The target was the thiamine biosynthesis protein ThiS from the Bacteroidota/Chlorobiota group, and the binder was a nanobody. All structures and changes in binding were computed, and none was checked by experiment.

Target sequence: MTIYLNDTAKECESSISLLGFLQTESLAEARGIAVAVNQSVVPRSDWETYQLKNQDQVMVIRATQGG

Starting design: EVQLVESGGGLVQAGGSLRLFCAASGFTVSDSVIAWLRQAPGKRREWVADINIDGEIDYADSVKDRFTISRDNAKNTVSLQMNSLKPEDTAIYFCARFDLELDEDDNVVTKGKIYWGQGTQVTVSS

Folding the sequences together gives this model.
Amino acid sequence: MTIYLNDTAKECESSISLLGFLQTESLAEARGIAVAVNQSVVPRSDWETYQLKNQDQVMVIRATQGG
Amino acid sequence: EVQLVESGGGLVQAGGSLRLFCAASGFTVSDSVIAWLRQAPGKRREWVADINIDGEIDYADSVKDRFTISRDNAKNTVSLQMNSLKPEDTAIYFCARFDLELDEDDNVVTKGKIYWGQGTQVTVSS
């Protein structure tokens, strides 16, 4: 399935959580990032249970330097 | 109430420049993550650039080296300077505020809102 990360289309498995997707993009351990799916912010605690759908728009923004 | 109003759009020839402004009210731009996004006809809204609470800036690869985001705390505005414009930059440009709450490890811990302006049209002719 196709997931959009910021300005780039990414191909991934047909069943993946937001956490799983962020792990494949090496973003799961990034500090101070905000992640939104389809214009709704997803808090860190929900990443592992949030299931992505085909064509979801994932937006990653660095909220702070991380301290 | 939180409001964002974009301005500065217009028609410009390829290779030209344009400066967009995002006027904020109901919040302080330096306390927020502010992003520019754009939506071309028939396409999804895509991220262009952002400036975070610490003043750090990120750009999409497609606009890097051509666009510059800046923040004016005295006027409570964020602007986007767009140089070397291409027809592919034609879109409605939106500014957005991310309402975020972070814990001591800098993780977003609550569901936040994204606040959007109404957008400003940029048209680049070939």

Residues are numbered sequentially along each chain, not by an antibody scheme. In the starting model, binder Val33, Leu37, Trp47 and Phe98 covered a nonpolar patch formed by target Met59, Ile61 and Ala63, while binder Leu100 lay against target Ala34 and Val41. In CDR2, Glu56 and Asp58 formed salt bridges with target Arg62. CDR3 made backbone hydrogen bonds to target Gly32 and Arg44, and its Asp106 paired with target Arg31.

## Variant 1

With Ile53Leu/Asp106Gly/Lys111Glu, the predicted interaction was essentially undisturbed, and the starting design remained the parent. Gly106 kept the backbone hydrogen bond to target Gly32 but lost the salt bridge to target Arg31. Binder Asp105 took over that bridge and Leu53 gained a backbone bond to target Ala63, which may have compensated.

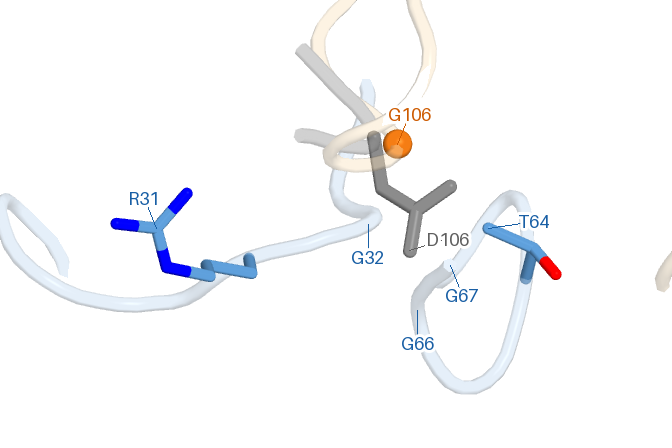
Asp106Gly near target Arg31, Gly32 and Thr64, with the old side chain gray, the new one orange and target residues blue. Only one of the repeated predictions is pictured each time, with dashes for its possible hydrogen bonds; the description keeps to bonds found in a majority of the models.

## Variant 2

Phe98His was predicted to be strongly unfavorable for binding. In the parent, this CDR3 phenylalanine rested on target Met59 and Ile61, whereas the variant could not be placed reliably. The smaller, more polar histidine ring probably suited these hydrophobic side chains poorly.

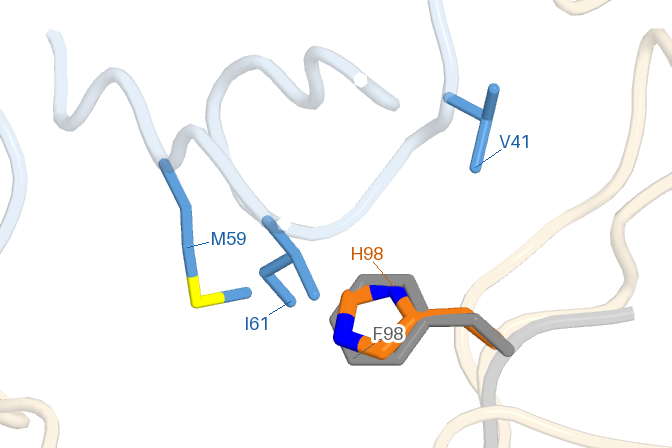
Phe98His beside target Val41, Met59 and Ile61.

## Variant 3

In terms of predicted binding, Asn52Trp/Phe98Trp made the binder inferior to the parent. No dependable complex emerged. Asn52 in CDR2 had hydrogen-bonded to the backbone of target Arg62, and tryptophan may have been too bulky there, at position 98, or at both.

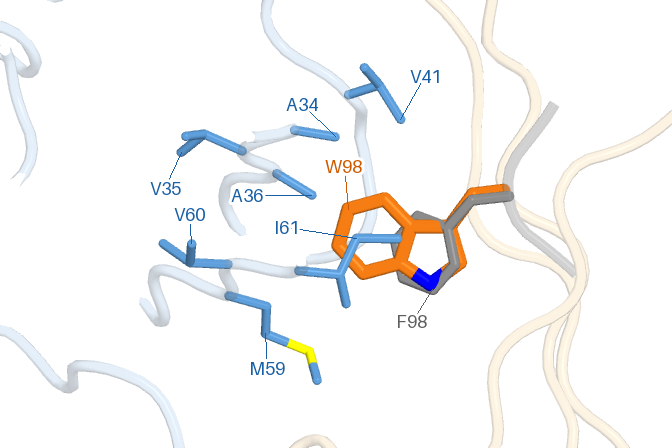
Phe98Trp among target Ala34, Val41, Met59 and Ile61.

## Variant 4

Due to Asp54Tyr/Thr110Val, the modelled interaction was undermined. Binder Asp54 had hydrogen-bonded to target Thr64 and the Gln65 backbone, while binder Thr110 only grazed target Pro43. Loss of the aspartate's bonds was a plausible cause, but the variant's placement was uncertain and the substitutions were not separated.

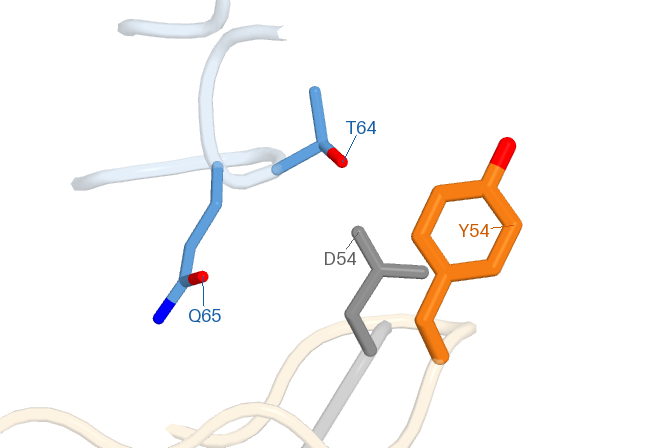
Asp54Tyr next to target Thr64 and Gln65.

## Variant 5

Asp106Gly/Lys111Ala had no appreciable effect on predicted binding. Gly106 again retained the backbone bond to target Gly32, Ala111 still touched target Pro43, and binder Leu102 gained contact with target Thr64. The salt bridge from binder Asp106 to target Arg31 therefore appeared dispensable.

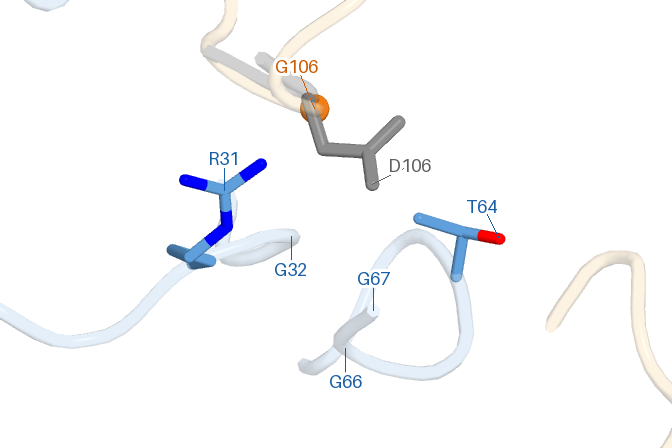
Asp106Gly with target Arg31, Gly32, Thr64 and Gly67.

## Variant 6

For computed binding, Val33Ile/Phe98Pro/Val108Gly left the binder far inferior to the parent. No credible bound arrangement was found. Proline removed the aromatic ring from target Met59 and Ile61, and glycine removed the side chain lying on target Ala34. Either loss could have mattered, as could the larger residue at binder position 33.

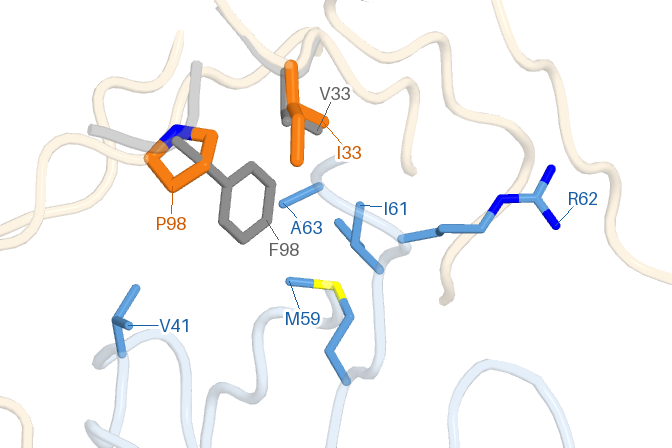
Val33Ile and Phe98Pro, laid onto the parent's pose, near target Met59, Ile61 and Ala63.

## Variant 7

Due to Lys113Tyr, the predicted interaction was reinforced, and this variant became the parent. The CDR3 lysine had made no consistent contact, whereas tyrosine lightly brushed target Gln39, Ser40 and Val41. Binder Ile53 gained a backbone bond to target Ala63, while Asp106 lost its bridge to target Arg31 and Lys111 loosened from target Pro43. These mixed changes did not clearly explain the gain.

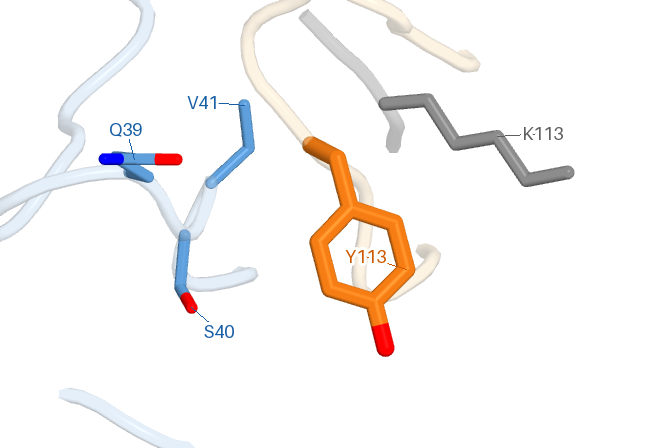
Lys113Tyr beside target Gln39, Ser40 and Val41.

## Variant 8

Glu56Tyr was about neutral for predicted binding and was not retained. Tyrosine kept contact with target Gln65 but gave up the salt bridge to target Arg62, and binder Asp106 gained a hydrogen bond to target Thr64. Binder Asp58 may have been a sufficient partner for the arginine.

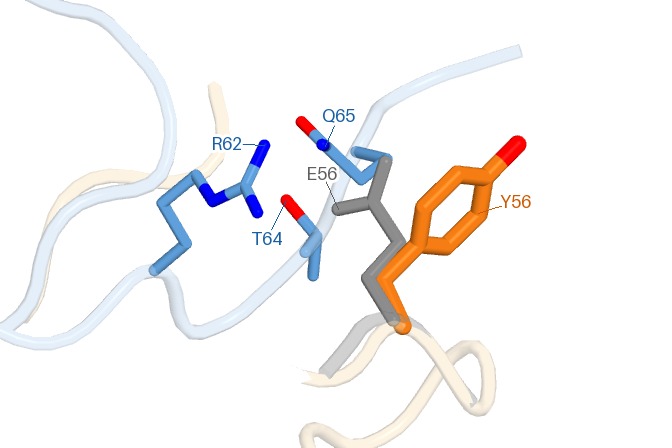
Glu56Tyr near target Arg62, Thr64 and Gln65.

## Variant 9

In terms of expected binding, Leu100Gly made the binder much poorer than the parent. The CDR3 leucine had covered target Ala34 and Val41, and without it no reliable complex was obtained. Glycine probably left this nonpolar surface uncovered and may also have loosened the loop.

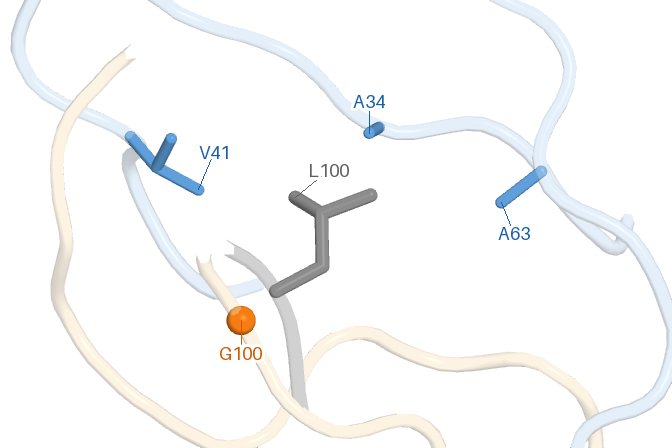
Leu100Gly with target Ala34, Val41 and Ala63.

## Variant 10

With Glu56Asp/Asn107Asp/Tyr113Lys, the computed interaction was weakened. The shorter Asp56 touched target Arg62 without forming a salt bridge, while Asp107 gained one with target Arg44. Lys113 reversed the earlier beneficial substitution, which may account for at least part of the decline.

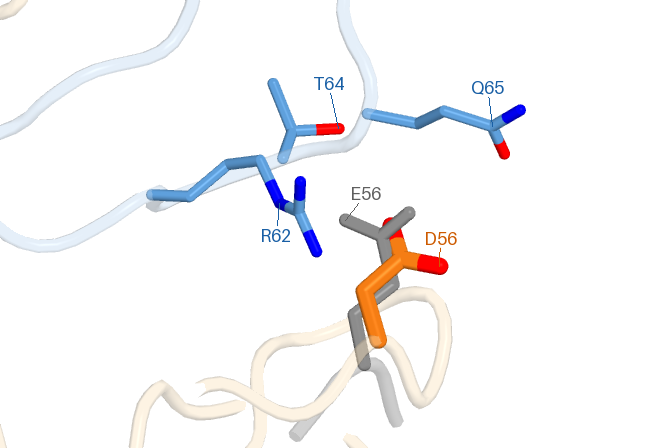
Glu56Asp beside target Arg62, Thr64 and Gln65.

## Variant 11

Asp58Trp/Thr110Val was unfavorable for modelled binding. Trp58 lay against target Arg62, but the salt bridges from binder positions 56 and 58 both disappeared. Val110 only skimmed target Val41. Leaving the arginine without either acidic partner was a likely cost, although a contribution from Thr110Val could not be excluded.

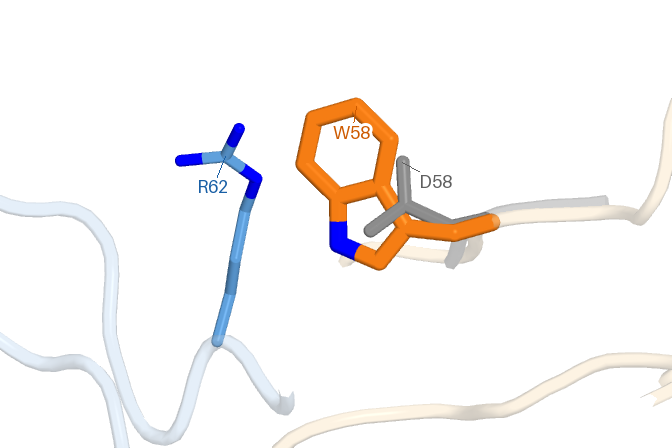
Asp58Trp next to target Arg62.

## Variant 12

In predicted binding, Asp105Glu left the binder on par with the parent, which was kept. A backbone hydrogen bond from this CDR3 residue to target Arg31 gave way to a marginal contact, suggesting that the bond contributed little.

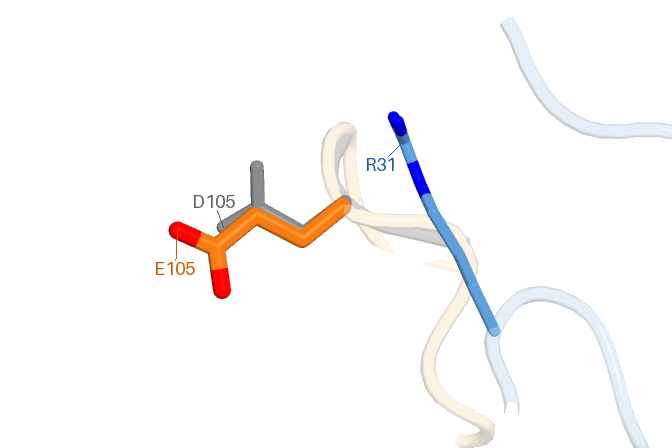
Asp105Glu near target Arg31.

## Variant 13

Due to Asp54Gly/Leu100His/Asp105Ser, the predicted interaction was undermined. His100 touched target Ala63 instead of Ala34 and Val41, while Gly54 and Ser105 lost hydrogen bonds to target Gln65 and Arg31, respectively. The result was consistent with a need for hydrophobic bulk at binder position 100 but did not isolate it.

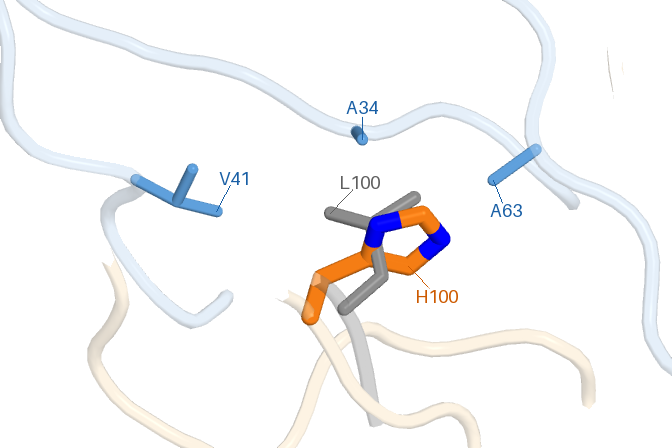
Leu100His among target Ala34, Val41 and Ala63.

## Variant 14

Lys111Val was computed to be highly unfavorable. The CDR3 lysine had only brushed target Ser40, Val41 and Pro43, so its contacts did not explain why the variant lacked a well-defined binding mode. Alanine and glutamate had been tolerated in earlier combinations, so the branched valine may have disturbed the loop's shape.

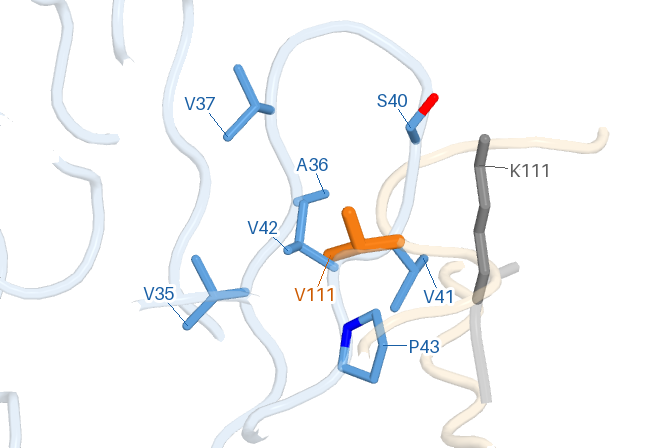
Lys111Val, laid onto the parent's pose, near target Ser40, Val41 and Pro43.

## Variant 15

In terms of predicted binding, Ile53Arg/Asp106Leu/Asn107Leu made the binder superior to the parent, and all three substitutions were carried forward. The CDR3 contacts shifted by one residue. Leu107 lay against target Arg31 and took over the backbone bond to target Gly32 from position 106, while binder Val109 replaced Val108 on target Ala34. Arg53 lost the backbone bond to target Ala63. The new loop alignment may have outweighed that loss.

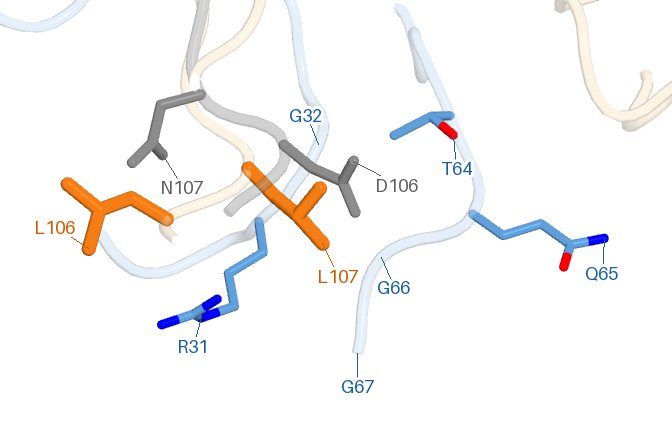
Asn107Leu and Asp106Leu near target Arg31, Gly32 and Thr64, with the old binder laid onto the new pose.

## Variant 16

Due to Leu107Asn, the modelled interaction was severely undermined. Asn107 returned to target Arg44, binder Leu106 took the bond to target Gly32, and binder Val108 moved back onto target Ala34. This single reversion suggested that Leu107 held the shifted alignment, perhaps by resting on the aliphatic part of target Arg31.

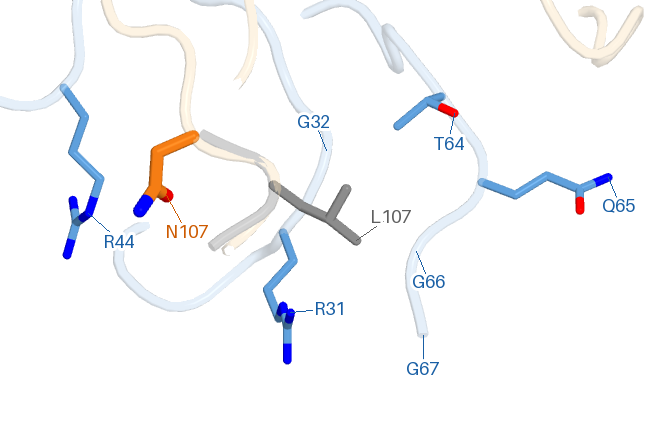
Leu107Asn with target Arg31, Gly32 and Arg44.

## Variant 17

Leu102Phe/Leu107Asp/Lys111Glu was markedly unfavorable for predicted binding. Phe102 spread across target Gly32, Ala63 and Thr64, and Asp107 formed a salt bridge with target Arg44. However, binder Val109 left target Ala34, and Glu111 lay near the like charge of target Asp46. The added contacts apparently could not offset the lost loop alignment and possible repulsion.

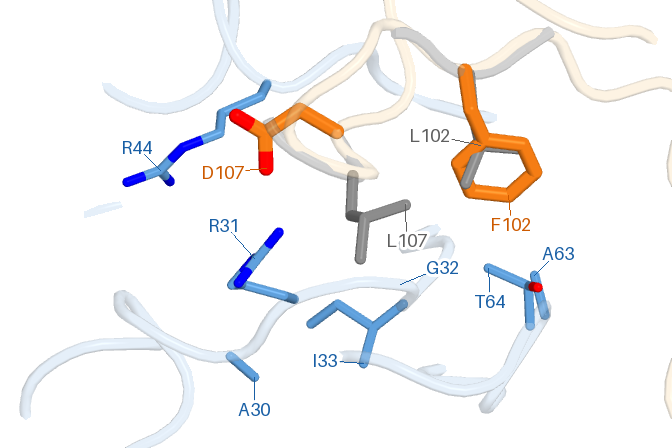
Leu107Asp and Leu102Phe among target Arg31, Gly32, Arg44, Ala63 and Thr64.

## Variant 18

For computed binding, Val33Pro/Arg53Ile made the binder superior to the parent, which it replaced. Pro33 in CDR1 covered target Ile61 and Ala63 as valine had, and Ile53 restored the backbone bond to target Ala63, although binder Leu106 lost its bond to target Arg31. The restored bond or a stiffer CDR1 could have helped, but neither substitution was tested alone.

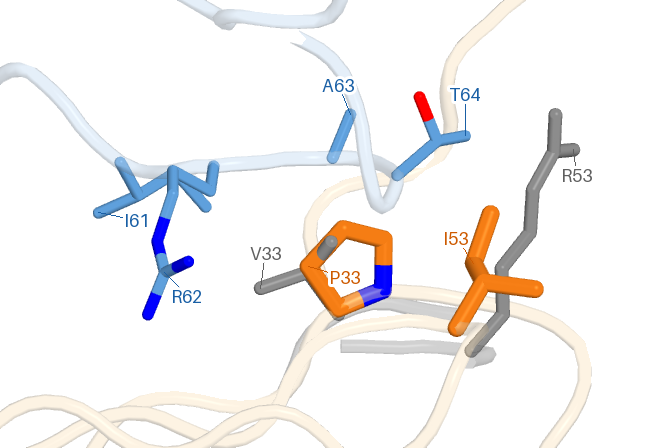
Val33Pro and Arg53Ile beside target Ile61, Arg62, Ala63 and Thr64.

## Variant 19

With Glu56Gln/Leu107Gln, the predicted interaction was greatly weakened. The binder could not be positioned with confidence. Gln56 removed a charge facing target Arg62, and Gln107 replaced the leucine on target Arg31 with a polar side chain. Because Glu56Tyr had been tolerated and Leu107Asn had not, position 107 was the likelier cause.

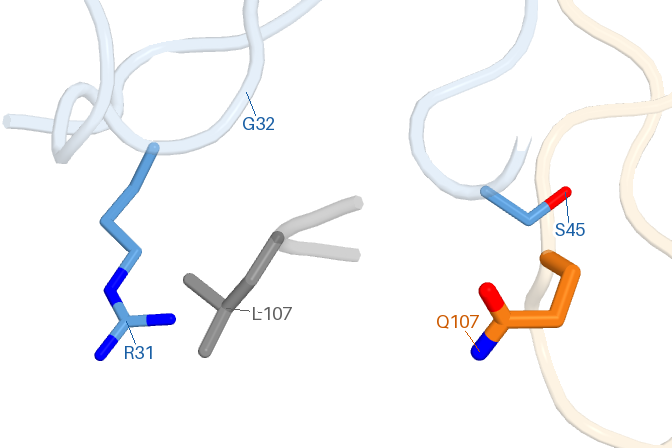
Leu107Gln, laid onto the parent's pose, near target Arg31, Gly32 and Ser45.

## Final design

The best design was variant 18, which carried Val33Pro/Asp106Leu/Asn107Leu/Lys113Tyr relative to the start. It was predicted to bind far better than the starting design, and its interface was modelled with confidence.

Final sequence: EVQLVESGGGLVQAGGSLRLFCAASGFTVSDSPIAWLRQAPGKRREWVADINIDGEIDYADSVKDRFTISRDNAKNTVSLQMNSLKPEDTAIYFCARFDLELDEDLLVVTKGYIYWGQGTQVTVSS

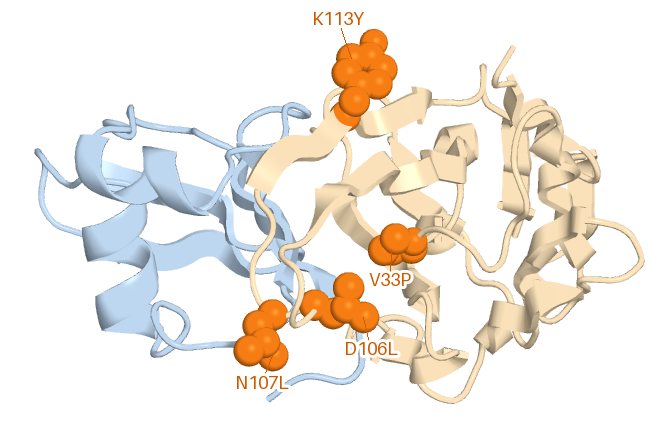
The final complex, with the target pale blue, the binder pale orange and side chains that differ from the start shown as orange spheres.

## What the target favored

The predictions favored well-fitted hydrophobic side chains in CDR3: phenylalanine at 98 on target Met59 and Ile61, leucine at 100 on target Ala34 and Val41, and leucine at 107 on target Arg31. Single substitutions supported each of these. Backbone hydrogen bonds to target Gly32, Arg44 and Ala63 accompanied this packing. Tyrosine was preferred to lysine at binder position 113, and Pro33 and Ile53 were favored as a pair. Target Arg62 appeared to need an acidic partner, for which binder Asp58 seemed sufficient, whereas the charges at binder positions 56 and 106 appeared expendable.

The predictions argued against histidine at binder position 98, glycine at 100, polar replacements for Leu107 and valine at 111. Combinations that replaced binder Asp54 or put tryptophan at 52 and 98 also fared poorly. A new salt bridge to target Arg44 rescued neither variant that formed it, so preserving the nonpolar contacts and the CDR3 alignment appeared more valuable than adding charge pairs.